# Fitting a nanobody to a glyoxalase-like protein

A lone isoleucine juts from an alanine-rich helix on our target, a glyoxalase-like domain-containing protein from Hyphomicrobiales. That helix, a nearby strand and the surrounding loops form the site for the nanobody variants compared here.

The target sequence: MEGWLIAFETAPTGNPLFWAVHVVDETAAVIAAAAAAGLDADTPVLSGPNRTSSIESFGPGPGEVAFVGDIGMPG

The starting nanobody: QLQLVESGGGLVQAGGSLRLSCTASGSTILMGWFRQGPGKEREFVAYINLRRGRTYYADSVKGRFTISRDNAKNTLYLQMNSLKSEDTAVYYCAAVGESRGIWALVWGKGTRVTVSS

Co-folded model of the target and the binder:
Amino acid sequence: MEGWLIAFETAPTGNPLFWAVHVVDETAAVIAAAAAAGLDADTPVLSGPNRTSSIESFGPGPGEVAFVGDIGMPG
Amino acid sequence: QLQLVESGGGLVQAGGSLRLSCTASGSTILMGWFRQGPGKEREFVAYINLRRGRTYYADSVKGRFTISRDNAKNTLYLQMNSLKSEDTAVYYCAAVGESRGIWALVWGKGTRVTVSS
Repeated sequence: MEGWLIAFETAPTGNPLFWAVHVVDETAAVIAAAAAAGLDADTPVLSGPNRTSSIESFGPGPGEVAFVGDIGMPG
Repeated sequence: QLQLVESGGGLVQAGGSLRLSCTASGSTILMGWFRQGPGKEREFVAYINLRRGRTYYADSVKGRFTISRDNAKNTLYLQMNSLKSEDTAVYYCAAVGESRGIWALVWGKGTRVTVSS
């Protein structure tokens, strides 16, 4: 279902490290992902927020935020 | 299961003040306020990052609204001053909780604020 993939930083390999957020609201998703990552709201987003229609396949149930890491997306 | 209960909404004259409250039933790492005006999409108002202690405001409310938290009561406040008709909305408390590596965003039911001019 609808959700967002957001990266704030990269792995040592250079690939973005993604958070998956199972909420509809884009701004709420960025804020929640940053909070989960221990970051402030003004932290530059490296990648995203990227909309996806299959957010549940990344792990989070409704309302949840999960760290998914390197998912093979170059950014 | 984290639950949020808002209170403090009501009818107020333009230029007036109002304070909203939101009590959380459990531990949170972030709490904030969003609002939805008539015929509009929900929009960000303010939040506080409880781990870092920083506050953030939408440009439309900066200087007029103040977000704060009473840690002992697990309660978030939104002090709204210099209210305008465009502040009329249902105000929703939002919070992020964490338990055993699971993060969740939870919404309150909302509290209605009407600013008459």

Every complex is a computed model, and every binding outcome is a prediction rather than a measurement. Each variant is compared with the working design, the best sequence up to that point. Mutations are always in the nanobody, and numbering runs sequentially along each chain, without an antibody scheme.

## 1. Trp103Gly and Ala104Lys

Trp103 rests against the target's Trp19, Ala36 and Val65, sharing a backbone hydrogen bond with Val65, while Ala104 touches Glu64. What do Trp103Gly and Ala104Lys do to the interaction?

They are predicted to loosen it greatly, leaving no reliable pose. Losing the large aromatic ring is a plausible cause, but this pair cannot separate the two effects.

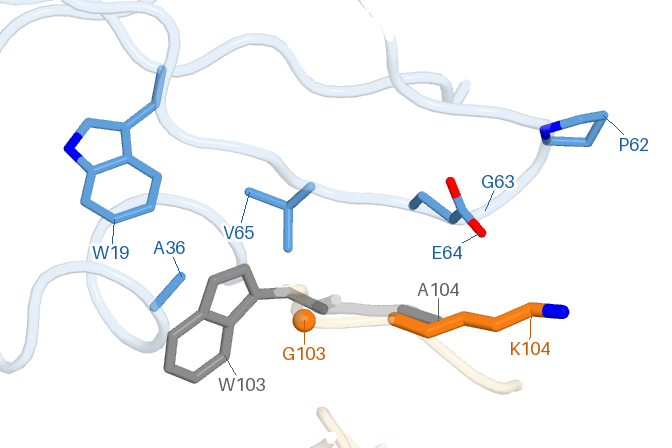
Trp103Gly and Ala104Lys near the target's Trp19, Ala36, Glu64 and Val65, with old side chains gray, new ones orange and target residues blue. Here and below, any dashes link polar atoms that lie close in one sampled model; a bond that most other predictions lack is treated as absent in the text.

## 2. Leu105Gln

Leu105 touches the target's Val23 and forms a backbone hydrogen bond with Gly63. Is Leu105Gln an improvement?

No, it is a long predicted step backward, and the model cannot place the nanobody with confidence. A polar amide probably suits this nonpolar spot poorly.

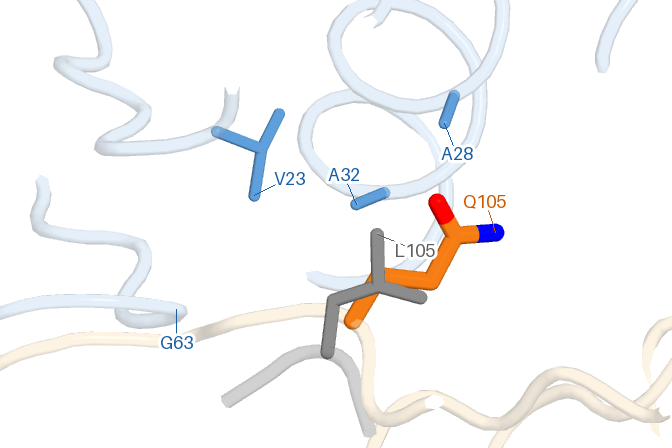
Leu105Gln laid onto the earlier design's pose, beside the target's Val23, Ala28, Ala32 and Gly63.

## 3. Ala104Arg

Ala104 offers only a methyl group to the target's Glu64. Is Ala104Arg harmful or helpful?

Helpful, by prediction, and it enters the working design. Arginine lies against the target's Gly63 and Glu64 and forms a salt bridge with the glutamate, which likely explains the gain.

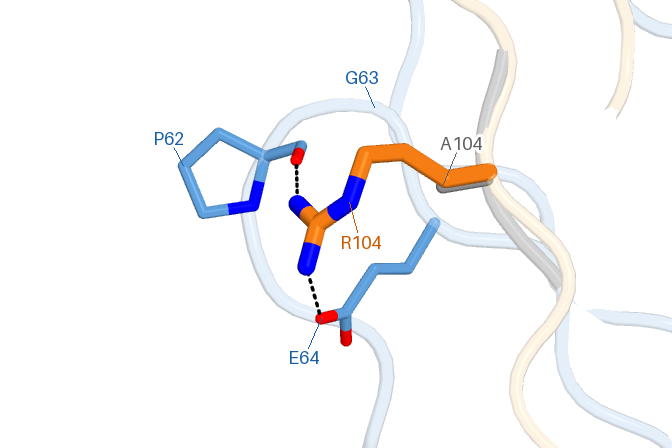
Ala104Arg beside the target's Pro62, Gly63 and Glu64.

## 4. Arg104Asn

Arg104 now pairs with the target's Glu64. Would swapping in Arg104Asn be an upgrade?

No, it is a severe predicted downgrade, with no dependable pose. The missing charge cannot be the whole story, since alanine is tolerated here. A short polar group may fit badly against the strand.

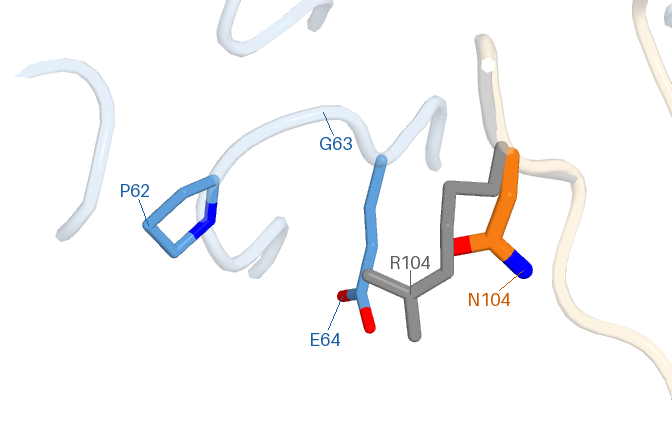
Arg104Asn beside the target's Pro62, Gly63 and Glu64.

## 5. Trp103Gly

Trp103 spans the target's helix and strand, touching Ala36 and Val65. What does Trp103Gly do on its own?

It sharply loosens the modeled interaction, and no convincing pose emerges. Glycine can still make backbone hydrogen bonds, so lost ring packing and added flexibility are the likely causes.

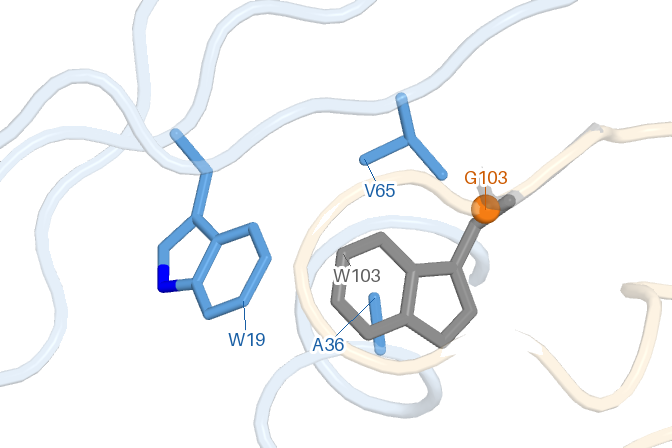
Trp103Gly among the target's Trp19, Ala36 and Val65.

## 6. Leu30Val

Leu30 leans on Ile31 and Ala35 of the target's helix. Does Leu30Val improve on the working design?

Yes, the predicted improvement is large, and the mutation is carried forward. Valine touches only Ala35. Elsewhere, nanobody Phe34 reaches target Thr27, Arg42 forms a salt bridge with target Asp25, and Asn49 hydrogen-bonds to target Asp40, although Leu105 leaves target Val23. The smaller side chain may let the whole nanobody settle more snugly.

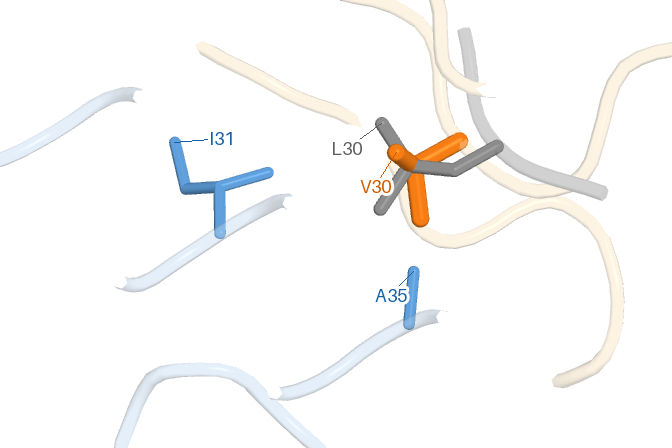
Leu30Val against the target's Ile31 and Ala35.

## 7. Arg52Ala

Arg52 forms a salt bridge with the target's Asp40 and a hydrogen bond to the backbone of Gly38. Does Arg52Ala harm or help the complex?

Neither: it is predicted to be roughly neutral, and the working design keeps arginine. Alanine only grazes Asp40, but the nanobody's Arg54 also pairs with that aspartate and may make Arg52 dispensable.

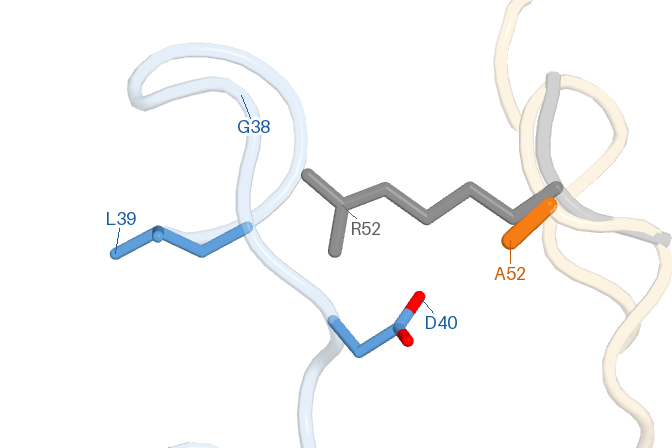
Arg52Ala near the target's Gly38, Leu39 and Asp40.

## 8. Val30Ile

Val30 sits on the target's Ala35. Would Val30Ile, one carbon larger, be an upgrade?

No, predicted binding falls steeply. Isoleucine adds contact with target Ile31, but the salt bridge from Arg42 to target Asp25 disappears, as does the packing of Trp107 on Asp25 and Leu105 on target Ala32. The extra bulk seems to shift the nanobody.

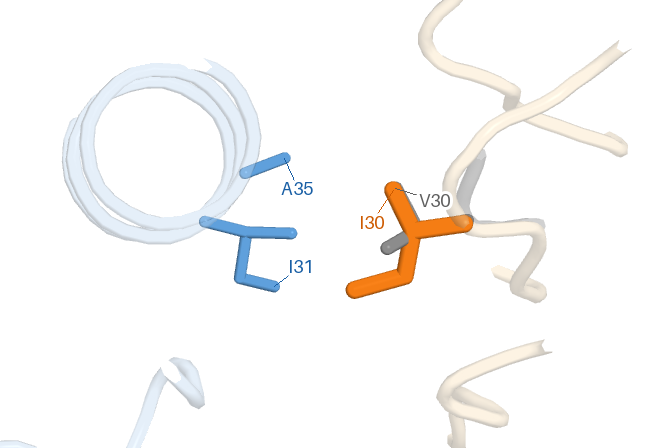
Val30Ile against the target's Ile31 and Ala35.

## 9. Val96Ile

Val96 covers the target's Ala32 and Ala35. What does Val96Ile do to the interaction?

The model has it loosening considerably. Isoleucine touches the same alanines, yet Leu105 leaves the target's Ala28 and Ala32 for Val23, and nanobody Arg42 loses its salt bridge. There is probably little spare room against this flat helix face.

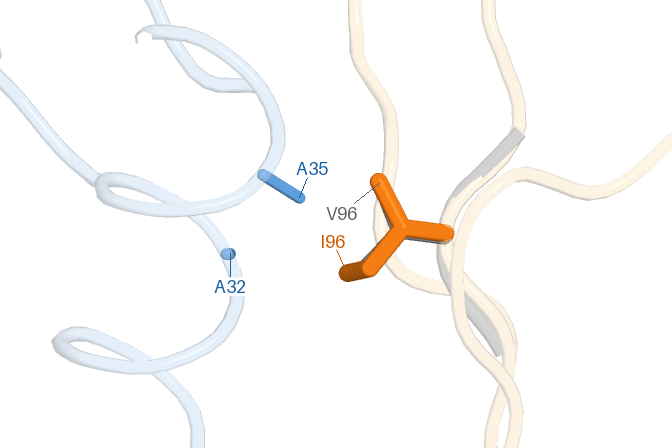
Val96Ile over the target's Ala32 and Ala35.

## 10. Val30Leu and Arg104Lys

Val30 contacts the target's Ala35, and Arg104 pairs with its Glu64. Are Val30Leu and Arg104Lys together an improvement?

No, they are a predicted step backward. Leucine again reaches target Ile31, and nanobody Arg42 loses its salt bridge. Lysine touches the target's Gly63 and Glu64 without forming one. Leucine's earlier showing could account for the decline, so lysine's share is unclear.

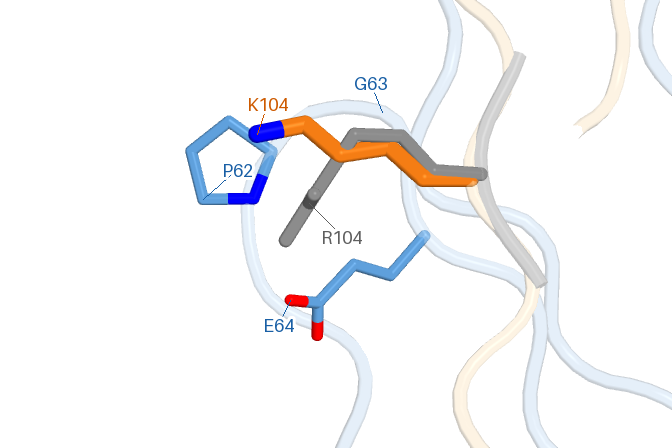
Arg104Lys beside the target's Pro62, Gly63 and Glu64.

## 11. Val30Gln

Val30 makes a nonpolar contact with the target's Ala35. Is Val30Gln harmful or helpful?

Very harmful in the prediction, which yields no trustworthy pose. Glutamine is both longer and more polar, and either property could count against it beside this helix.

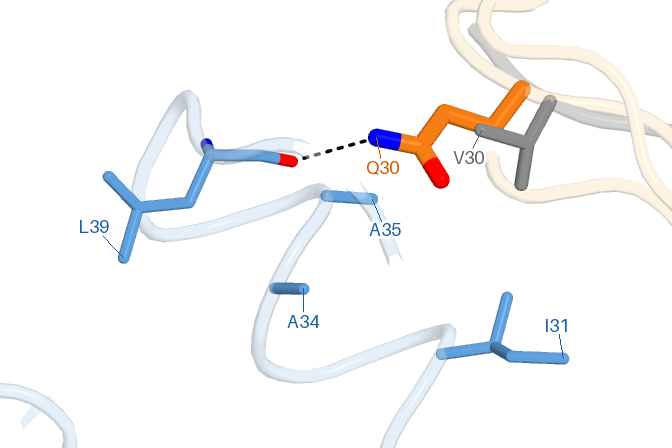
Val30Gln near the target's Ile31, Ala34, Ala35 and Leu39.

## 12. Trp103Arg

Trp103 lies against the target's Ala36 and Val65. Suppose Trp103Arg goes in: is that an upgrade?

No, it is a large computed downgrade. Arginine keeps the backbone bond to Val65, touches Ala36 and hydrogen-bonds to that alanine's backbone, but no longer packs against Val65. Several helix contacts elsewhere also go. A flexible, charged chain apparently cannot replace the broad ring.

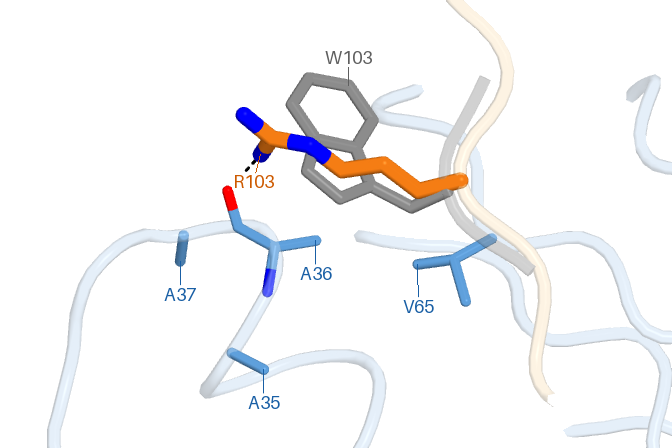
Trp103Arg among the target's Ala35, Ala36, Ala37 and Val65.

## 13. Asn49Val

Asn49 hydrogen-bonds to the target's Asp40. How does Asn49Val affect the interaction?

It is predicted to loosen it. Valine finds no lasting contact, and Leu105 slips off target Ala32. A short, branched hydrocarbon probably has little to offer the acidic loop.

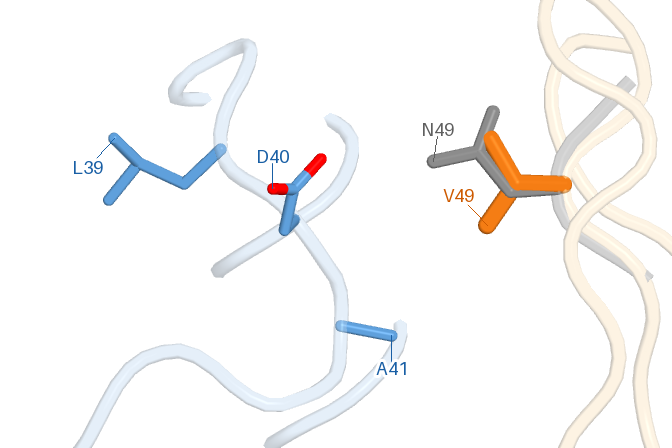
Asn49Val near the target's Leu39, Asp40 and Ala41.

## 14. Arg54His

Arg54 forms salt bridges with the target's Asp40 and Asp42. Is Arg54His an improvement?

No, the two are roughly equal in prediction, so arginine stays. Histidine rests on Asp40 and hydrogen-bonds to it, while Phe34 gains contact with target Ile31. These may offset the lost charge pairs.

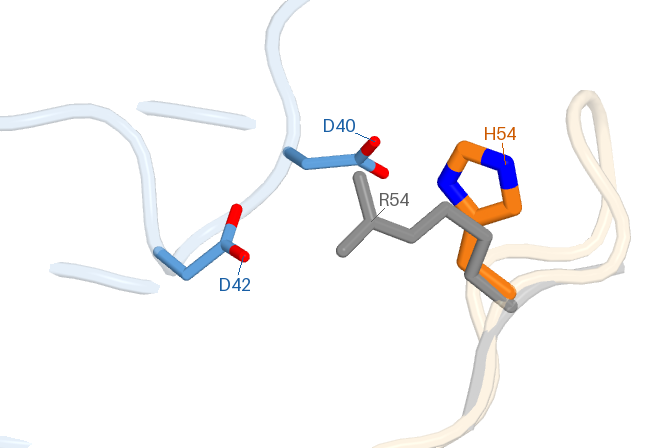
Arg54His beside the target's Asp40 and Asp42.

## 15. Val30Met

Val30 meets the target's helix at Ala35. Does Val30Met, with its flexible chain, help or harm?

It harms the modeled complex. Methionine reaches target Ile31 as well, and the same contacts with the target's Asp25 and Ala32 vanish as with isoleucine. Size again looks like the problem.

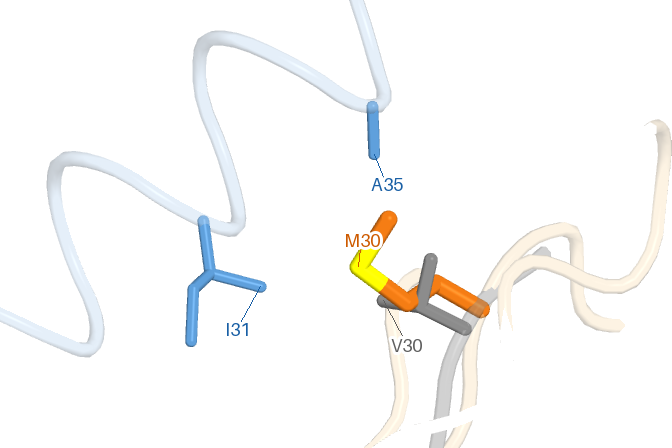
Val30Met against the target's Ile31 and Ala35.

## 16. Arg104Asp

Arg104 touches the target's Gly63 and pairs with Glu64. Would Arg104Asp be an upgrade?

No, binding is expected to be far worse, and the pose becomes uncertain. Aspartate is short and polar like asparagine, and its negative charge probably repels Glu64 too.

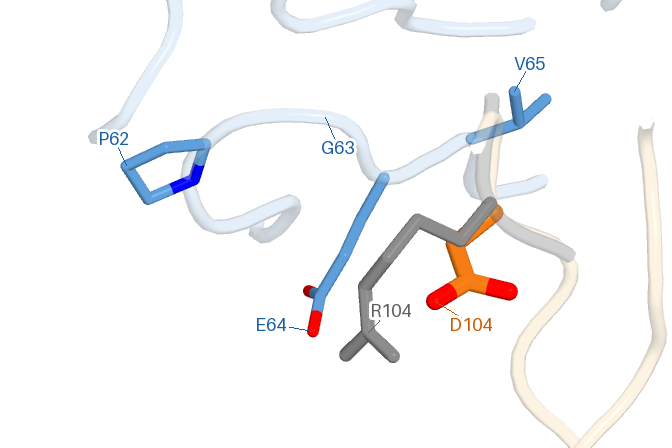
Arg104Asp beside the target's Pro62, Gly63, Glu64 and Val65.

## 17. Ile29Thr and Asn49Tyr

Ile29 only brushes the target's Ala35, while Asn49 hydrogen-bonds to its Asp40. What do Ile29Thr and Asn49Tyr do to the interaction?

They are predicted to tighten it, and both join the working design. Threonine still brushes Ala35, and tyrosine skims the target's Leu39 and Asp40 without the hydrogen bond. Val30 moves from Ala35 to target Ile31, Trp103 picks up Ala35, and Arg52 loses its salt bridge to Asp40. These contacts do not clearly explain the gain, and neither mutation can be credited alone.

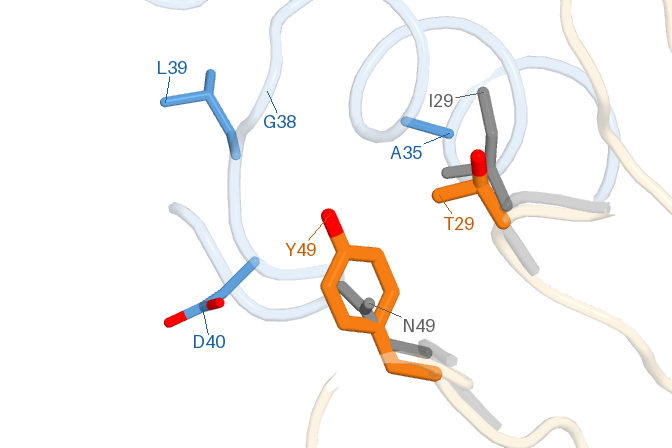
Ile29Thr and Asn49Tyr near the target's Ala35, Gly38, Leu39 and Asp40.

## What this target wants from a binder

The best design carries Ile29Thr, Leu30Val, Asn49Tyr and Ala104Arg. It is predicted to bind far better than the start, with a confidently modeled interface.

Its sequence: QLQLVESGGGLVQAGGSLRLSCTASGSTTVMGWFRQGPGKEREFVAYIYLRRGRTYYADSVKGRFTISRDNAKNTLYLQMNSLKSEDTAVYYCAAVGESRGIWRLVWGKGTRVTVSS

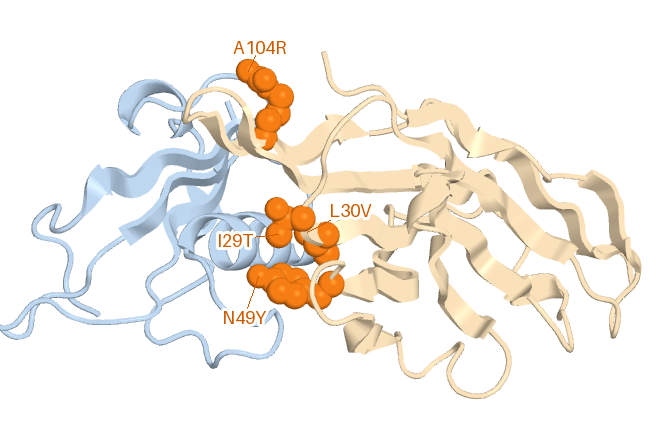
The whole final complex, with the target pale blue, the nanobody pale orange and side chains that differ from the start as orange spheres.

Along the target's strand, the predictions favor a broad aromatic ring at nanobody position 103, arginine at 104 to pair with target Glu64, and nonpolar leucine at 105. This stretch also makes backbone hydrogen bonds to the target's Gly63 and Val65.

Against the helix, they favor compact valines at nanobody positions 30 and 96, accompanied by the aromatic Phe34, Phe44, Tyr47 and Trp107, which are not varied here. The salt bridge from Arg42 to target Asp25 tends to accompany a good fit.

The target's loop around Asp40 is more forgiving: nanobody Arg52 or Arg54 can be replaced with little predicted change. Tyrosine at 49 does well in company with Thr29, whereas valine at 49 does poorly.

The predictions argue against glycine or arginine at 103, short polar or acidic residues at 104, glutamine at 30 or 105, and side chains larger than valine at 30 or 96. On this helix, extra bulk in one spot can cost contacts across the interface.